The target was the F5/8 type C domain-containing protein from Diacronema lutheri.

Target sequence: MSDNLASAENGGQALIATSWDQAHPPEHAIDGDDATFWVTTGMFPQELVVTLPASSAVARVMLRSVGIRRISIHACPTEQPGAYDTVLPETEIADGAGSRQSEVFTVKMEAVRHVKLVIHAGWDHFVAVNDIRLDGRKLD

Starting nanobody, numbered sequentially along the chain: QVQLVESGGGLVQAGGSLRLSCAASGFTFDIAIYYWYRQAPGKEREWVAAIFVSSGRTEYADSVKGRFTISRDNAKNTVYLQMNSLKPEDTAVYYCYVLSGDTYWGQGTQVTVSA

All structures and binding outcomes below were computed, and none was measured.

## Mutant 1

With S55N and S100T, the nanobody was predicted to bind better. In CDR2, Ser55 had hydrogen-bonded to the target's Asp21, which Asn55 only grazed. In CDR3, Thr100 brushed the target's Phe37, as serine had, and also Ala35. The gain may have arisen elsewhere: the binder's Tyr37 settled against target Asp124, and its Trp105 hydrogen-bonded to the backbone of target Ala97. This mutant became the baseline.

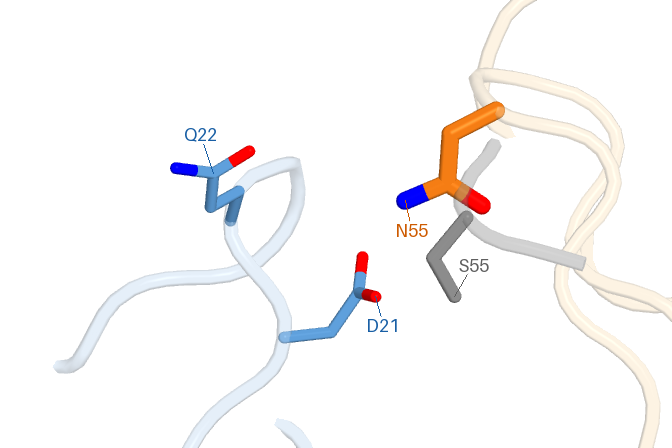
S55N near target Asp21 and Gln22, with the old side chain gray, the new one orange and target residues blue. Throughout, dashed lines are the polar contacts of just the one model drawn; the text follows the consensus of the predictions, so the two can differ.

## Mutant 2

The combination I33L, F52L, S54K and T100I was predicted to bind far worse. Ile33 in CDR1 had rested on the target's His24, Phe37 and Val39, and Phe52 in CDR2 on its Asp21, while Ser54 and Thr100 were peripheral. The leucines kept the hydrophobic character but may have fitted poorly. The mutant could not be placed reliably, so its contacts were unknown.

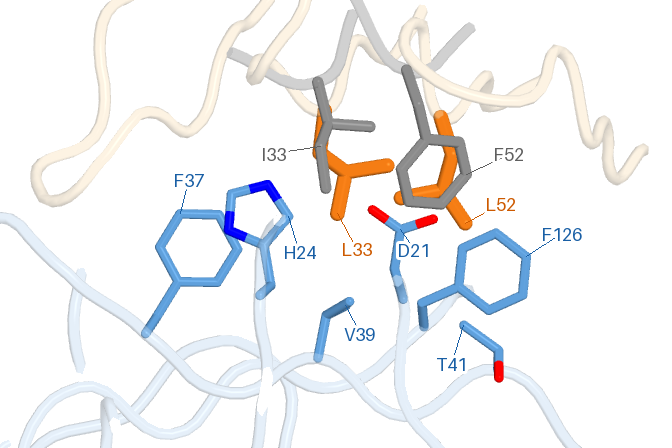
F52L and I33L with target Asp21, His24, Phe37, Val39 and Phe126.

## Mutant 3

A mutant carrying I33V, Y34F, V53P and S54A outperformed the baseline in silico and replaced it. The smaller Val33 kept only Val39 of its target neighbors, and position 34 made no lasting contact before or after. Pro53 met target Asp21, where valine had made no stable contact. Ala54 hydrogen-bonded to Asp21 through its backbone and lay against target Gln22 and Ala23. Proline restricts the backbone and may have steadied CDR2, though no change was tested alone.

Elsewhere, the binder's Trp47 and Ala50 reached target Phe126, and its Tyr97 left target Gly98 to hydrogen-bond with Asp124.

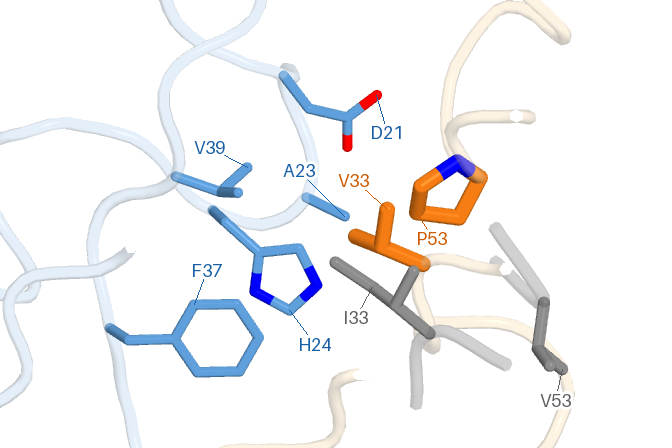
I33V and V53P with target Asp21, Ala23, His24, Phe37 and Val39.

## Mutant 4

Together, F52D and T103D were predicted to be strongly deleterious, and no dependable complex emerged. Phe52 had spanned the target's Asp21, Val39, Thr41 and Phe126, while Thr103 in CDR3 had touched its Val66. Carboxylates are costly to bury against nonpolar groups, and Asp52 might also have repelled Asp21.

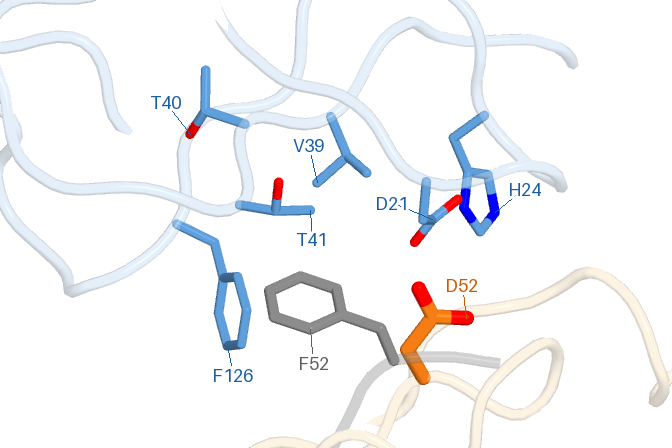
F52D with target Asp21, Val39, Thr41 and Phe126.

## Mutant 5

F52N, R57S, T100L and D102E gave a mutant that underperformed badly in silico. Its binding mode was uncertain, but it lacked both the Phe52 ring and CDR2's Arg57, which had hydrogen-bonded to the backbone and side chain of target Thr41. Short polar residues probably covered that area less well. Glu102 kept the charge with which Asp102 had paired with target Arg100, but with a longer reach.

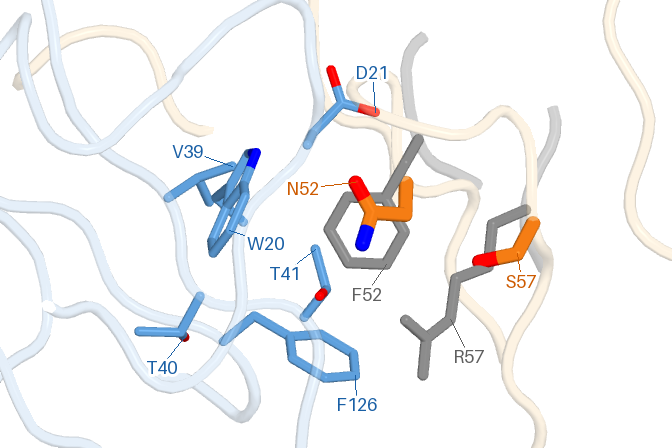
F52N and R57S, overlaid on the baseline pose, with target Asp21, Val39, Thr41 and Phe126.

## Mutant 6

Four CDR3 changes, Y97W, L99H, T100V and D102S, were predicted to make binding much worse, leaving no trustworthy pose. Tryptophan lacks the hydroxyl that Tyr97 had offered target Asp124. Histidine put a polar ring where Leu99 had nestled among the target's Phe37, Val66 and Ala128, and serine could not form the salt bridge to target Arg100. Any of these could have contributed.

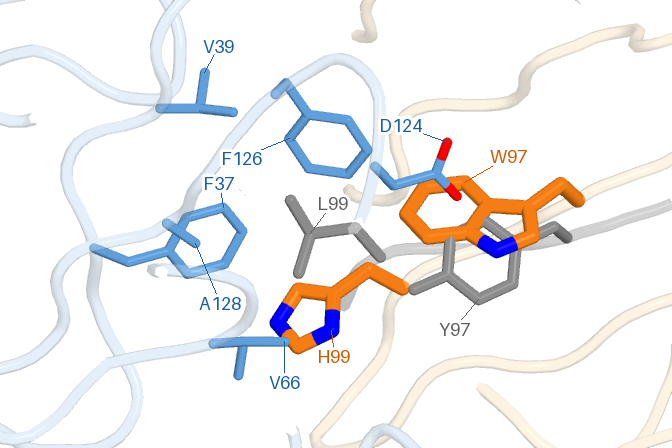
L99H and Y97W with target Phe37, Val66, Asp124 and Ala128.

## Mutant 7

The mutant with F52V, Y97L and T100R fell far below the baseline in silico, with no well-defined placement. Small aliphatic residues replaced two interface rings, plausibly costing both coverage of target Val39 and Phe126 and the hydrogen bond to target Asp124. The binder's new Arg100 also brought a long, charged chain near target Phe37.

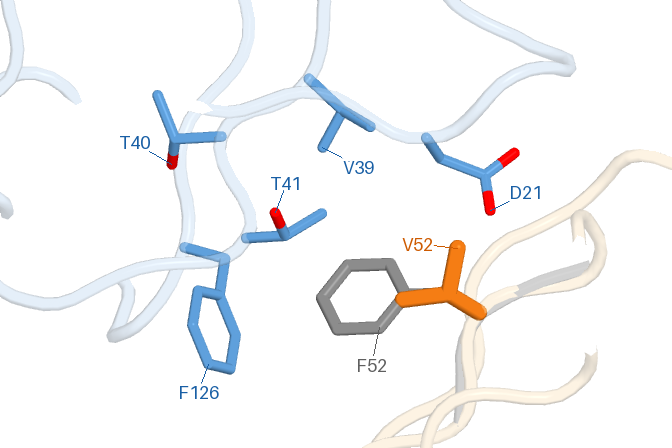
F52V, overlaid on the baseline pose, with target Asp21, Val39, Thr41 and Phe126.

## Mutant 8

Predicted binding was much worse with I31V, P53N, T100F and G101W, and the pose was unresolved. Ile31 in CDR1 had hydrogen-bonded through its backbone to target His24, as Gly101 had to target Arg100 and Asn130. Such bonds depend on loop shape. Two bulky rings in CDR3 may have disturbed that shape, and losing Pro53 may have loosened CDR2.

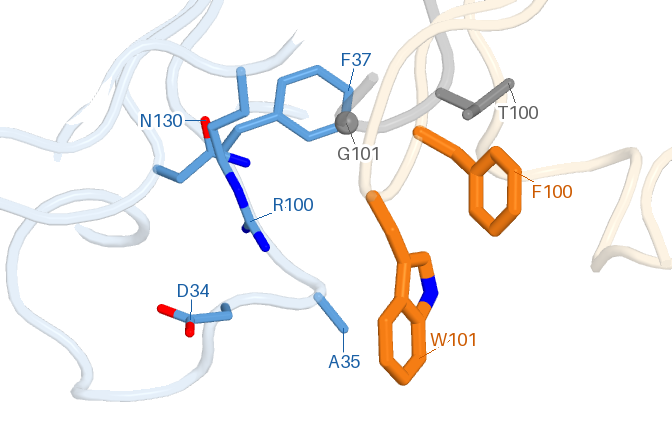
G101W and T100F with target Ala35, Phe37, Arg100 and Asn130.

## Mutant 9

The set I31L, P53G, E59I and L99I was predicted to be highly deleterious. Glycine is far more flexible than the proline that had met target Asp21. Ile59 replaced a CDR2 glutamate lying against target Phe126, and Ile99 branches closer to the backbone than leucine, perhaps fitting less well beside target Phe37. Without a credible complex, the cause stayed open.

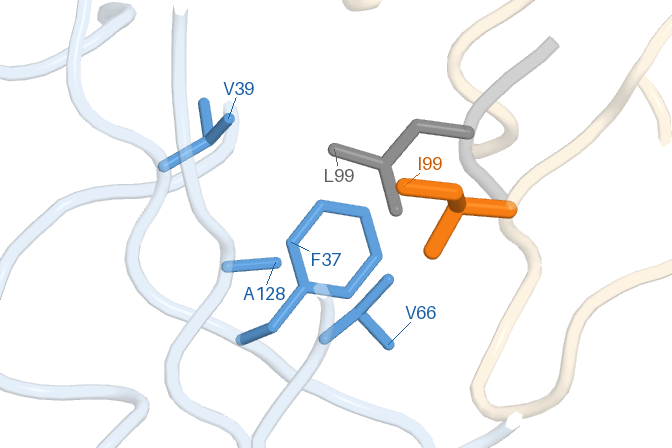
L99I with target Phe37, Val39, Val66 and Ala128.

## Mutant 10

With F52I, Y97K and D102W, the nanobody underperformed by a wide margin in silico. Ile52 retained the target's Asp21, Thr41 and Phe126 but lost Val39, and the binder's Trp47 also left Phe126. Lys97 formed a salt bridge with target Asp124 in place of tyrosine's hydrogen bond and packing. Trp102 lay against target Arg100 but could not pair with its charge. The new salt bridge apparently did not offset these losses.

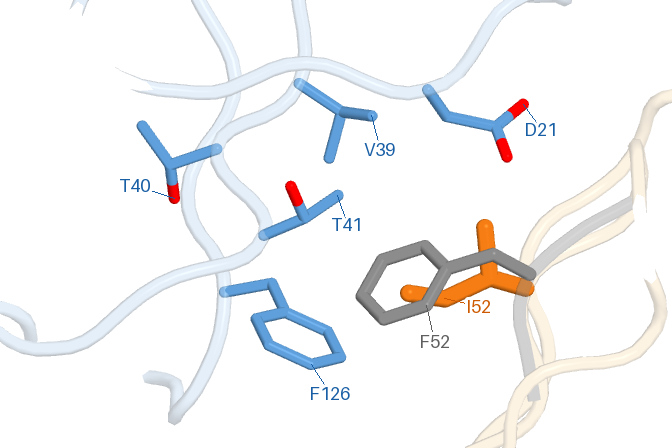
F52I with target Asp21, Val39, Thr41 and Phe126.

## Mutant 11

R57Q, E59S, L99F and T100Y were jointly predicted to bind far worse, and the mutant found no convincing position. Shorter side chains at 57 and 59 may have lost their reach to target Thr41 and Phe126. Meanwhile, the rings at 99 and 100 may have crowded the surface around target Phe37.

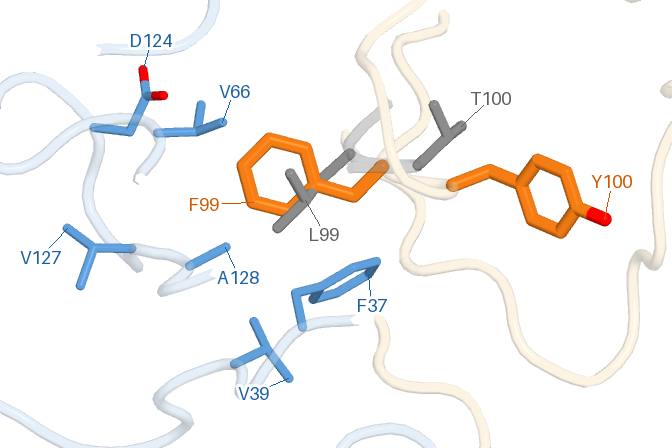
L99F and T100Y with target Phe37, Val39, Val66 and Ala128.

## Mutant 12

Pairing Y35D with F52V was predicted to be severely deleterious. Tyr35 in CDR1 had leaned on target Phe126 and hydrogen-bonded to its backbone, and Phe52 had touched the same residue. Removing both rings and adding a charge probably left Phe126 poorly covered, though the pose was too uncertain to tell.

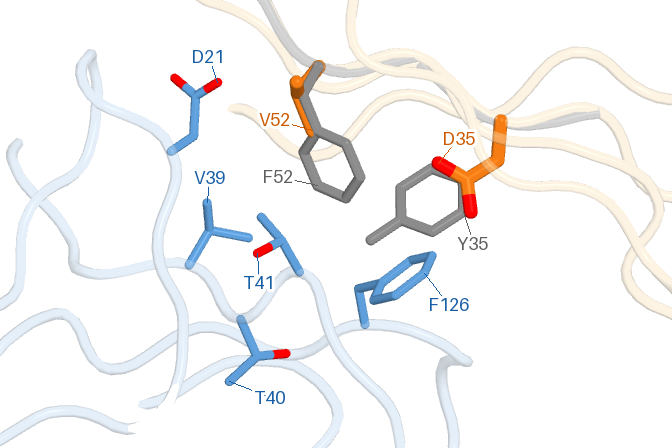
F52V and Y35D, overlaid on the baseline pose, with target Asp21, Val39, Thr41 and Phe126.

## Mutant 13

The changes F52Y, A54S and R57H were predicted to be beneficial, and this mutant became the baseline. Tyr52 stayed against the target's Asp21 and Thr41 but left Val39 and Phe126. Ser54 kept the backbone bond to Asp21 and added hydrogen bonds to that residue and to the backbone of target Ala23, which Pro53 now touched. His57 rested on Thr41 without arginine's hydrogen bonds.

The binder's Glu59 gained hydrogen bonds to target His125 and the Gly42 backbone while leaving Phe126, as did its Trp47 and Ala50. The added polar bonds may have outweighed the lost contacts.

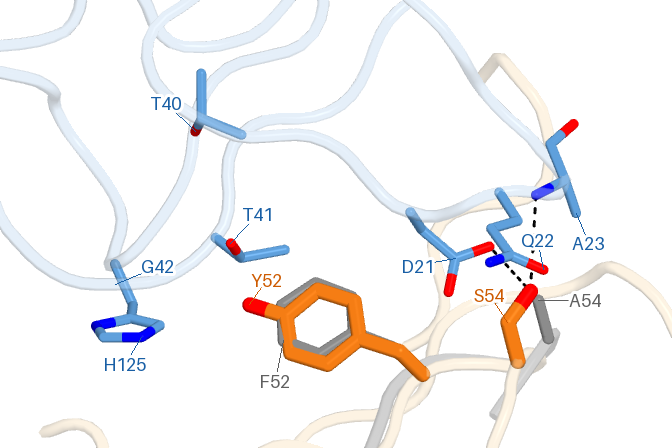
F52Y and A54S with target Asp21, Gln22, Ala23 and Thr41.

## Mutant 14

Against the new baseline, Y52R, Y97K, L99I and D102E were predicted to bind much worse. Arg52 and Lys97 offered charges complementary to target Asp21 and Asp124, yet no reliable complex formed. Flexible chains may have been poor substitutes for the tyrosine rings. Ile99 also reshaped a side chain that had contacted the target's Phe37, Val39, Phe126 and Ala128, and Glu102 lengthened the partner of target Arg100.

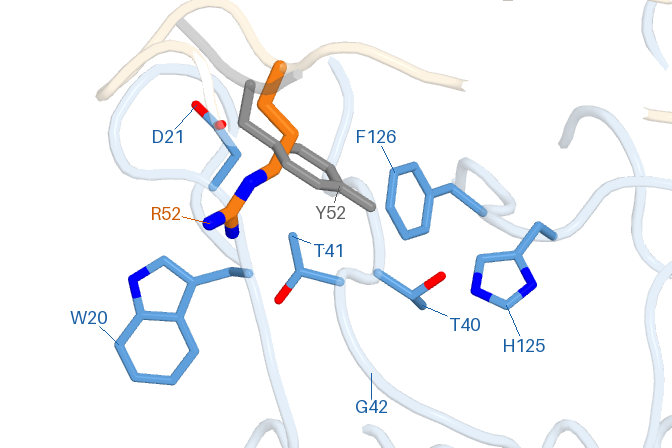
Y52R with target Asp21, Thr41 and Phe126.

## Mutant 15

The mutant bearing V33H, N55T and L99M greatly underperformed in silico. His33 pressed against the target's Asp21, His24 and Val39, whereas valine had only skimmed the last two. Thr55, like asparagine, stayed peripheral. Met99 kept target Phe37 and Phe126 but exchanged Val39 and Ala128 for Val66.

The binder's Tyr52, Pro53 and Glu59 lost their contacts with target Asp21, Ala23 and Gly42, respectively. The larger histidine may have gained its contacts by displacing CDR2.

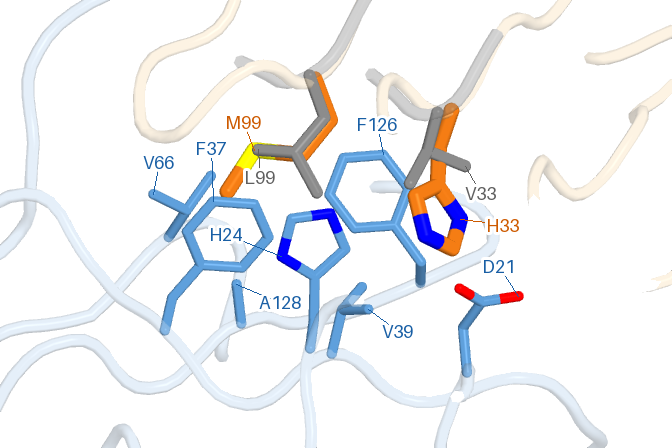
L99M and V33H with target Asp21, His24, Phe37, Val39 and Phe126.

## Mutant 16

Combining Y52T with Y97F was predicted to make binding far worse. Thr52 touched target Phe126 instead of Asp21 and Thr41. Phe97, lacking a hydroxyl, left target Asp124 and Phe126 for Gly98. The binder's Tyr37 took up a hydrogen bond to Asp124 but lost its bond to target His125, and its Tyr35 and Ala50 gained contacts with Phe126. Pro53 and Glu59 again let go of target Ala23 and Gly42, suggesting a less favorable seating of CDR2.

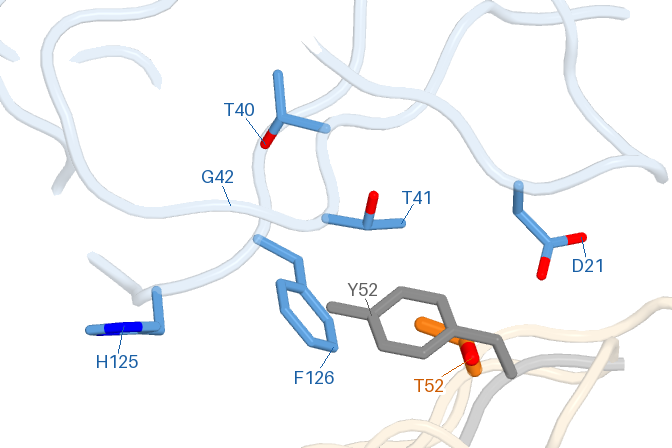
Y52T with target Asp21, Thr41 and Phe126.

## What the target wants

The best design was mutant 13, which was predicted to bind far better than the start and had a confidently modelled interface. It carried I33V, Y34F, F52Y, V53P, S55N, R57H and S100T, with position 54 back at serine.

Final sequence: QVQLVESGGGLVQAGGSLRLSCAASGFTFDIAVFYWYRQAPGKEREWVAAIYPSNGHTEYADSVKGRFTISRDNAKNTVYLQMNSLKPEDTAVYYCYVLTGDTYWGQGTQVTVSA

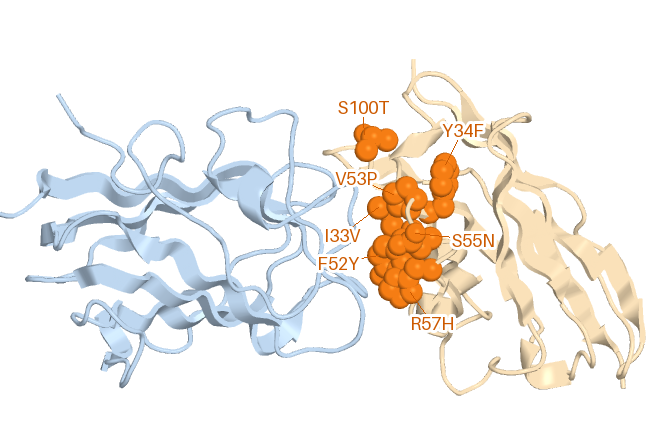
The final complex, with the target pale blue, the binder pale orange and side chains that differ from the start as orange spheres.

Because changes always came in groups, each preference remained an inference. In CDR2, the predictions favored an aromatic ring at 52 against target Asp21 and Thr41, followed by Pro53 and a small residue at 54, where serine could hydrogen-bond to target Asp21 and Ala23. Histidine or arginine at 57 covered Thr41, and Glu59 bonded to target Gly42 and His125.

Around target Asp124, His125 and Phe126, they favored keeping the binder's aromatic Tyr35, Tyr37, Trp47 and Tyr97. Leu99 suited the hydrophobic patch at target Phe37, Val39 and Ala128, while Gly101 and Asp102 held target Arg100 through a backbone bond and a salt bridge. In CDR1, Ile31 engaged target His24, and a compact, beta-branched residue suited position 33.

The predictions argued against nonaromatic residues at 52, replacing Tyr97, Leu99 or Asp102 even conservatively, and adding bulk at 33 or 101. At the binder's position 100, they favored a small hydroxyl-bearing side chain over hydrophobic or large ones.